# Mutating a minibinder against a pyocin tail fiber protein

A phenylalanine projects from a helix of the target, a putative pyocin R2_PP tail fiber protein from Methylobacterium, and side chains of a 66-residue helical minibinder gather around its ring. The site continues along that helix to a tryptophan and takes in a neighboring strand and loop.

Target sequence: MSDPLVITLTRPGLAACVRAQGDGLQAVVDRVAVGRGLNTAGTYGGYTPSKDATSLQNEVIRVPLISGSKLGAPGEARFRVLAEVPKTSSPAEYAIREVGFFLTDGTLLALWSDPTPGFVLASKTALSDVALSLDLVLDQIPTGSLTLTVLDPEIPEWAATIAELLATAARTFSADLAQEQRMCAHGIY

Starting binder sequence: SHIYRLFRLAVRLIMQEYNRHKGRPQTSDEEIDYIVDELMRENGVDGEVSRAKFKSILLNFIEELQ

Co-folded model of the target and the binder:
């Protein structure tokens, strides 16, 4: 995946950020969930997320954030987070077609899925953990109202370095000079 | 170690992207650990490493996968 995921902010998530700001606090993301997507008569697929969603369609597991780094200006809700789905978790194999970001109070802050037929973010197997590098970019919440809790607070600069390496890998493996020129022309890095 | 975990995470993410692009199955953890061990050995990483050297090693690894 070379393009950023388009994340949908939920109305409950926005309300949580507004309440936190009003109390002089911050809403805190501490979990990423992955799921199989929408089950239509036994076939799983991606979908267009609803802003009224309170859950994923078919959540498999919630995992803590390993690390995260701030993107953009201070107070912007722009984060790059790292998470892993353990190979030992059940079920042994499935396709990841949806992602959810959860606040410490259990609120679904934001989610991603893609209705494009056949699209899979990643495939989980019993042979390897699945690493996820995810950008959480929310433009519609109050400045400074959101933060993260991560397992390894010592590595935020390393998370940024790893994210740069992944972006470079995506560009390198695509080998698309025309797309690279278009990205440079629009100021996209 | 802390550095080993960082190399493993980076290599896993890079291999996930490579395999996705090539339409191949994901690399097993055994293979990931083998790659990490080889990268660290070949580049003389015996413990700590600067972020600059870490990035340089992995950029070269990305180029070698092509």
């Amino acid at each position: 995946m070379s393009d950023p995921l388009v994340i949908t902010l939920t109305r409950p998530g926005l309300a949580a950020c507004v309440r936190a700001q009003g109390d002089g606090l911050q809403a805190v993301v501490d979990r990423v969930a992955v799921g199989r997507g929408l089950n239509t008569a036994g076939t799983y697929g991606g979908y267009t997320p609803s802003k009224d969603a309170t859950s994923l369609q078919n959540e498999v597991i919630r995992v803590p954030l390993i690390s995260g780094s701030k993107l953009g200006a201070p107070g912007e809700a722009r984060f790059r987070v790292l998470a892993e789905v353990p190979k030992t978790s059940s079920p042994a194999e499935y396709a990841i077609r949806e992602v959810g970001f959860f606040l410490t109070d259990g609120t679904l802050l934001a989610l991603w899925s893609d209705p494009t037929p056949g699209f899979v973010l990643a495939s989980k197997t019993a042979l390897s953990d699945v690493a996820l590098s995810l950008d959480l970019v929310l433009d519609q919440i109050p400045t400074g109202s959101l933060t993260l809790t991560v397992l390894d607070p010592e590595i935020p600069e390393w998370a940024a370095t790893i994210a740069e390496l992944l972006a470079t890998a995506a560009r390198t493996f695509s080998a698309d000079l025309a797309q690279e020129q278009r990205m440079c022309a629009h100021g996209i890095y | 170690s802390h550095i080993y975990r960082l190399f493993r995470l980076a290599v896993r993410l890079i291999m996930q992207e490579y395999n996705r692009h090539k339409g191949r199955p994901q690399t097993s953890d055994e293979e990931i650990d083998y790659i990490v061990d080889e990268l660290m050995r070949e580049n003389g990483v015996d413990g700590e490493v600067s972020r600059a050297k870490f990035k340089s090693i992995l950029l070269n690894f990305i180029e070698e996968l092509q």

All structures here, and all verdicts on whether a mutation helps, harms or preserves binding, are computed rather than measured. Each step mutates the running best, initially the starting binder, and is compared with it.

## Step 1: glutamate 17 to aspartate

Q: What happens when this acidic side chain in the binder's first helix is shortened?

A: The design ranks worse. Glu17 lies against target Leu166, Ala170 and Phe173, whereas Asp17 reaches only Phe173. The lost reach probably matters more than the hydrogen bonds that binder Arg20 gains to the backbone of target Val120 and Leu121.

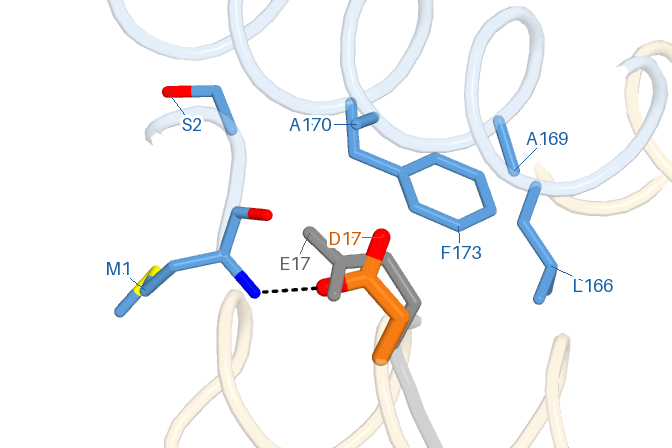
Glutamate 17 (gray) to aspartate (orange), with target residues in blue, including Leu166, Ala170 and Phe173. Only one of the repeated predictions is pictured each time, with dashes for its possible hydrogen bonds; the text follows the consensus of the predictions, so the two can differ.

## Step 2: aspartate 29 to leucine

Q: How does a hydrophobic residue fare here in the second helix?

A: It is predicted to bind far worse. Asp29 forms a salt bridge with target Lys87 and hydrogen bonds to the backbone of target Leu127 and Asp129. The leucine variant cannot be placed reliably, suggesting that this loop needs a polar partner.

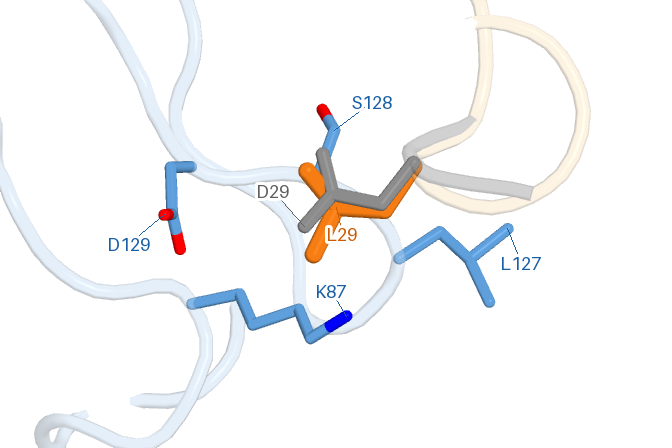
Aspartate 29 to leucine, overlaid on the earlier pose beside target Lys87, Leu127, Ser128 and Asp129.

## Step 3: leucine 13 to isoleucine, glutamine 66 to methionine

Q: What comes of moving a side-chain branch in the first helix while making the chain's end more hydrophobic?

A: The pair ranks worse. Ile13 keeps target Ala131 and Leu166 but loses Leu132. Met66 adds target Phe173 and Asp176 to the existing Thr172 contact, while binder Phe54 and Lys55 lose target Leu165. Neither mutation can be blamed alone.

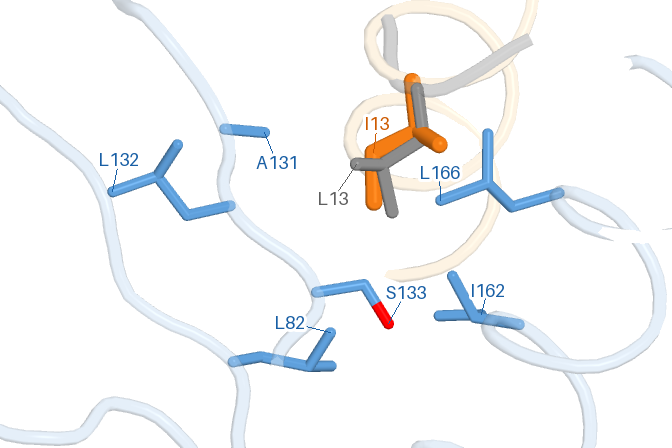
Leucine 13 to isoleucine, near target Ala131, Leu132 and Leu166.

## Step 4: arginine 5 to lysine

Q: Does the kind of positive side chain matter early in the first helix?

A: Predicted binding is about the same. Neither residue holds a steady target contact in this comparison, which may explain the indifference. Arg5 stays.

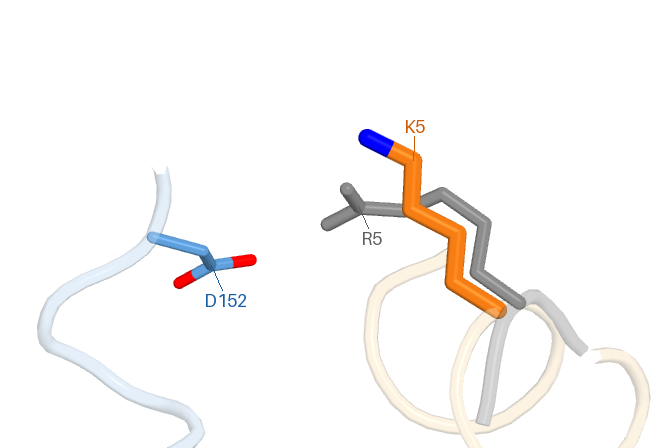
Arginine 5 to lysine, with target Asp152.

## Step 5: glutamine 16 to isoleucine

Q: What if a branched hydrocarbon replaces this first-helix amide?

A: The variant is far less likely to bind, by the model. Gln16 rests against Ala131 in the target strand and hydrogen bonds to its backbone. Isoleucine's side chain cannot make that bond, a plausible reason why no dependable pose emerges.

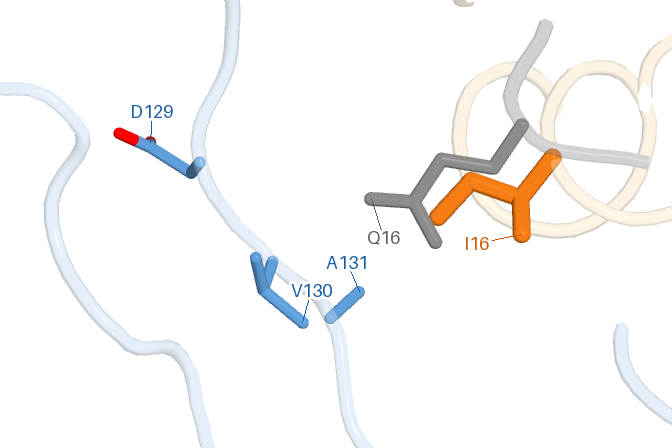
Glutamine 16 to isoleucine, beside target Asp129, Val130 and Ala131.

## Step 6: glutamine 16 to tyrosine

Q: How does a ring bearing a hydroxyl do at the same position?

A: It too ranks far worse, and its placement is uncertain. Tyrosine can form hydrogen bonds, so glutamine's size and geometry probably matter for reaching the backbone of target Ala131.

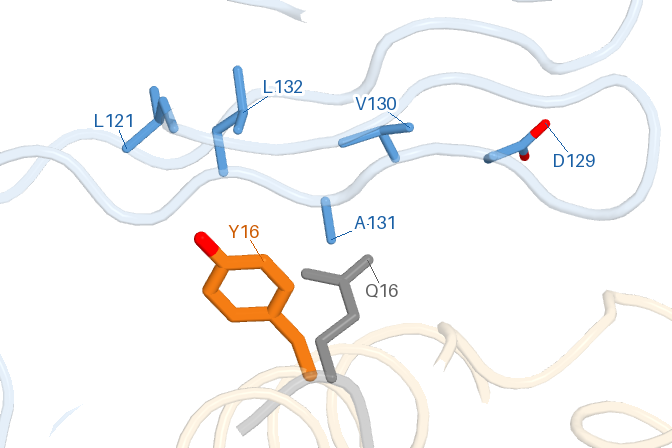
Glutamine 16 to tyrosine, near target Val130, Ala131 and Leu132.

## Step 7: histidine 21 to lysine

Q: What follows when a flexible amine replaces this ring late in the first helix?

A: The design is predicted to bind better. His21 touches target Phe173 and Ser174. Lys21 lies along Phe173 and Ala175, hydrogen bonds to the backbone of Ala170 and Phe173, and makes a backbone-to-backbone bond with Asp176. Its reach and charge likely suit the target's carbonyl oxygens. Lys21 joins the running best.

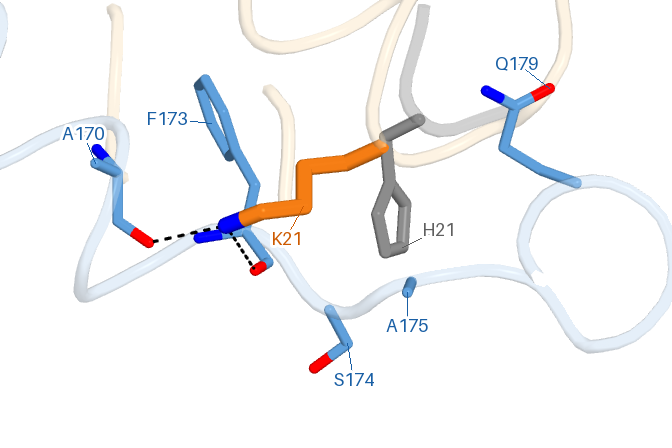
Histidine 21 to lysine, with target Ala170, Phe173, Ser174 and Ala175.

## Step 8: arginine 20 to lysine

Q: What does lysine do one position earlier?

A: The ranking hardly moves. Arg20 leans on target Tyr189, while Lys20 only grazes target Val120 and Leu121, so the tyrosine contact seems dispensable. Arg20 is retained.

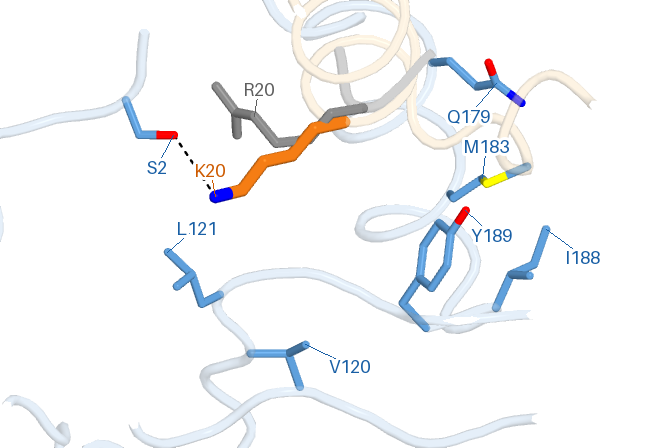
Arginine 20 to lysine, near target Val120, Leu121 and Tyr189.

## Step 9: arginine 51 to methionine, isoleucine 62 to tryptophan

Q: How does the third helix respond to one less charge and an added ring?

A: Predicted binding is far worse. Arg51 forms a salt bridge with target Glu157, and Ile62 nestles among target Leu165, Ala169, Thr172 and Phe173. Tryptophan may be too bulky there, but the variant has no trustworthy pose and the mutations are not separated.

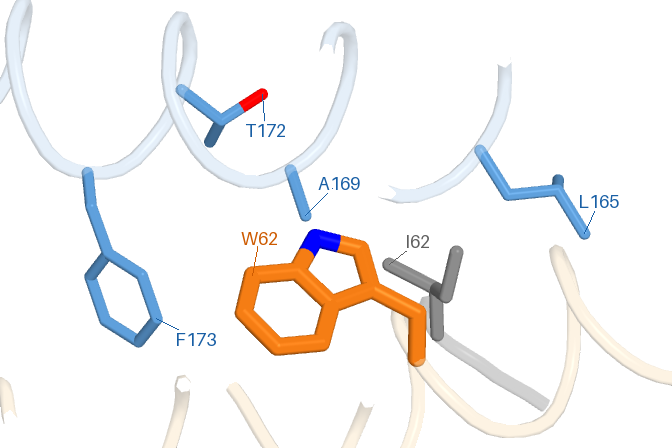
Isoleucine 62 to tryptophan, among target Leu165, Ala169, Thr172 and Phe173.

## Step 10: glutamate 17 to tyrosine

Q: What is the effect of an aromatic residue here, next to target Phe173?

A: The design ranks far worse. Tyr17 keeps target Ala170 and Phe173 but loses Ala169, which Glu17 touches in the running best. Binder Lys21 also loses its bond to the Ala170 backbone, so the ring may disturb its neighbor.

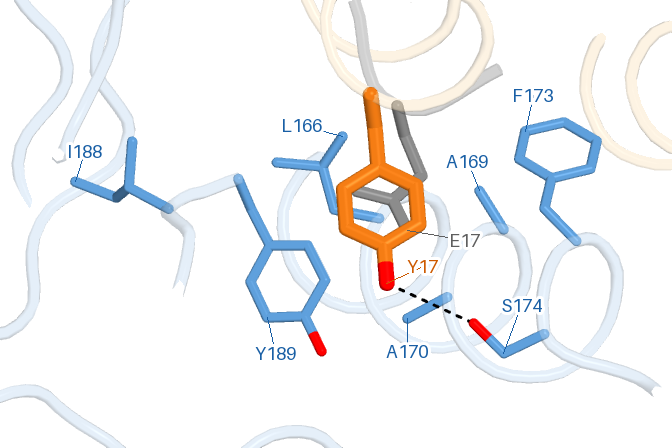
Glutamate 17 to tyrosine, near target Leu166, Ala169, Ala170 and Phe173.

## Step 11: leucine 6 to lysine

Q: What happens when a charge enters this hydrophobic first-helix position?

A: Binding is about as likely as before, by the model. Leu6 touches target Ile155 and Trp158, and Lys6 keeps only Trp158, perhaps through its hydrocarbon stem. Binder Arg51 loses its salt bridge to target Glu157 at no evident cost. Leu6 stays.

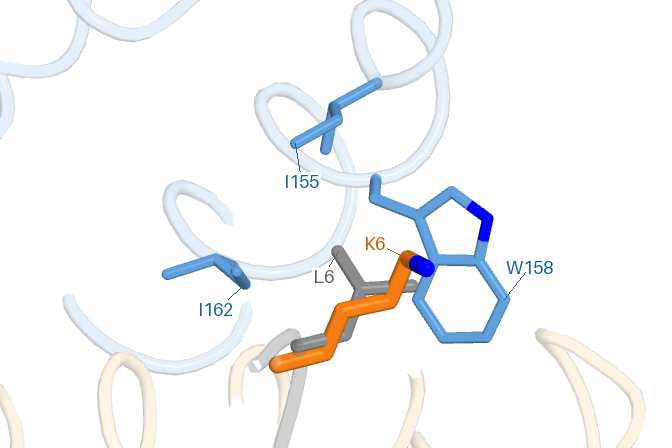
Leucine 6 to lysine, with target Ile155, Trp158 and Ile162.

## Step 12: arginine 5 to asparagine, leucine 6 to valine

Q: What results from shrinking both neighbors?

A: The design ranks about level. Asn5 lacks the salt bridge that Arg5 now makes with target Asp152, and Val6 loses target Ile155 while keeping Trp158. Binder Ala10 gains target Ile162. The losses appear minor or offset, and neither mutation is kept.

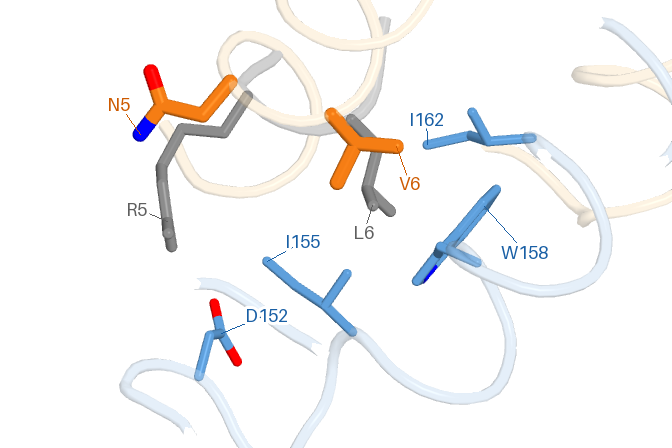
Arginine 5 to asparagine and leucine 6 to valine, with target Asp152, Ile155, Trp158 and Ile162.

## Step 13: histidine 2 to lysine, arginine 51 to isoleucine

Q: How does a charge near the chain's start combine with a branched hydrophobic residue in the third helix?

A: Together they rank better. Lys2, like His2, only brushes the target near Glu154 and Ile155. Ile51 gives up the salt bridge but still touches target Glu157 and Trp158, and adds Thr161. Binder Ala10, Leu13 and Glu17 gain target Ile162, Ser133 and Leu166, respectively. Closer packing may explain the gain, though neither mutation is tested alone. Both carry forward.

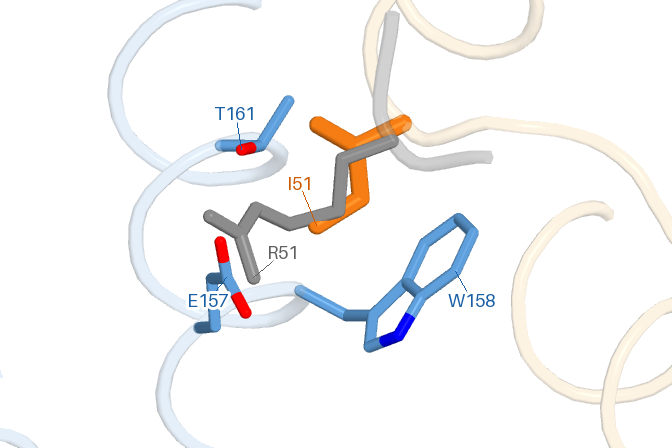
Arginine 51 to isoleucine, beside target Glu157, Trp158 and Thr161.

## Step 14: aspartate 29 to asparagine

Q: What if this second-helix residue keeps its shape but becomes neutral?

A: The design is more likely to bind, by the model. Asp29 pairs with target Lys87 but sits near the negative target Asp129. Asn29 gives up that salt bridge, keeps the backbone bonds to Leu127 and Asp129, and adds a hydrogen bond to the Asp129 side chain. Replacing repulsion with a bond probably outweighs the loss. Asn29 enters the running best.

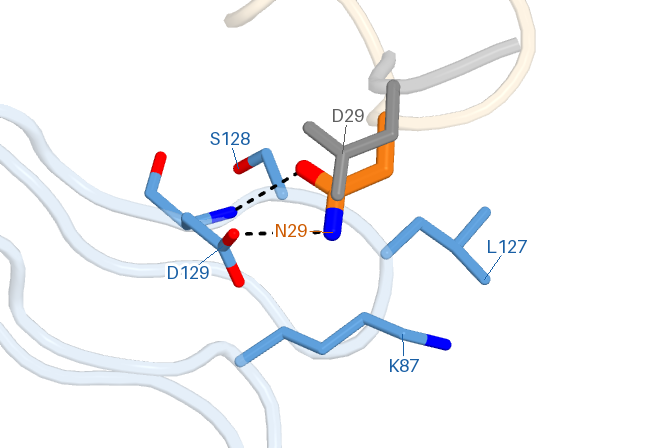
Aspartate 29 to asparagine, with target Lys87, Leu127, Ser128 and Asp129.

## Step 15: glutamate 17 to tyrosine, phenylalanine 54 to tyrosine

Q: How do tyrosines in the first and third helices fare together?

A: The variant is predicted to bind far worse. Tyr54 keeps phenylalanine's contacts with target Trp158, Thr161 and Ile162. Tyr17 loses target Leu166, and binder Lys21 again loses its bond to target Ala170. Step 10 suggests that Tyr17 could account for the drop, leaving the effect of Tyr54 unknown.

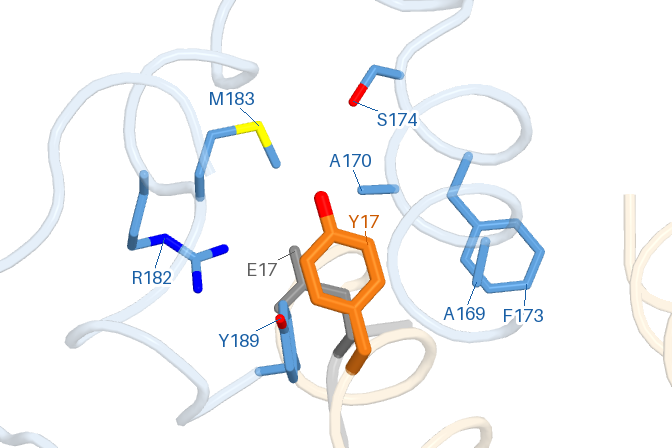
Glutamate 17 to tyrosine, near target Ala169, Ala170, Phe173 and Ser174.

## Step 16: phenylalanine 54 to methionine

Q: What does a flexible hydrophobic chain do in place of this third-helix ring?

A: It ranks worse. Met54 retains target Trp158 and Thr161 but misses Ile162. The ring probably fills this space more fully, and new contacts from binder Leu9 to target Ile66 and Ala131 apparently do not compensate. Phe54 stays.

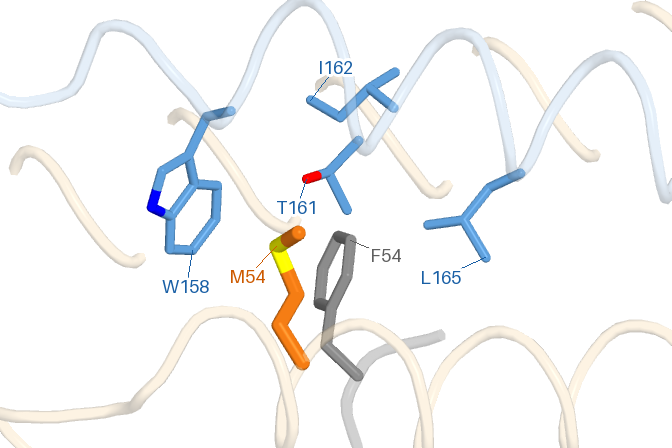
Phenylalanine 54 to methionine, among target Trp158, Thr161, Ile162 and Leu165.

## The resulting design

The overall best combines histidine 2 to lysine, histidine 21 to lysine, aspartate 29 to asparagine and arginine 51 to isoleucine. It is predicted to bind far better than the start, with a confidently modelled interface in which Lys2 now forms a salt bridge with target Asp152.

Final binder sequence: SKIYRLFRLAVRLIMQEYNRKKGRPQTSNEEIDYIVDELMRENGVDGEVSIAKFKSILLNFIEELQ

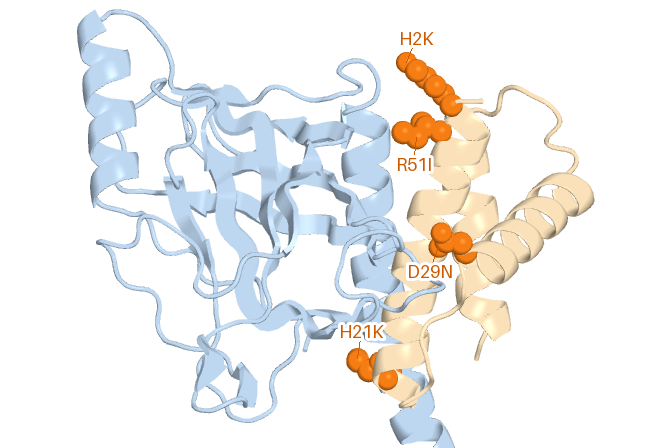
The final complex, with the target pale blue, the binder pale orange and the mutated side chains as orange spheres.

## What this target wants from a binder

The predictions favor a hydrophobic face along the target helix from Trp158 to Phe173. Binder Ile3, Leu6, Ile51 and Phe54 surround the tryptophan, Leu58 and Leu59 cover target Leu165, and binder Ile14, Tyr18, Ile62 and Leu65 meet the phenylalanine. Binder Leu13 links that helix to the target strand. Position 54 does better with phenylalanine than methionine.

They also favor well-fitted polar residues on the binder: glutamine at 16 for the strand backbone, glutamate's length at 17, lysine at 21 for the backbone around target Ala170, and a neutral amide at 29 beside target Asp129. Binder positions 5, 6 and 20 tolerate the substitutions tried.

The predictions disfavor isoleucine or tyrosine at 16, aspartate or tyrosine at 17, and leucine at 29. They also disfavor Ile13 with Met66 and Met51 with Trp62, though these are judged only as pairs.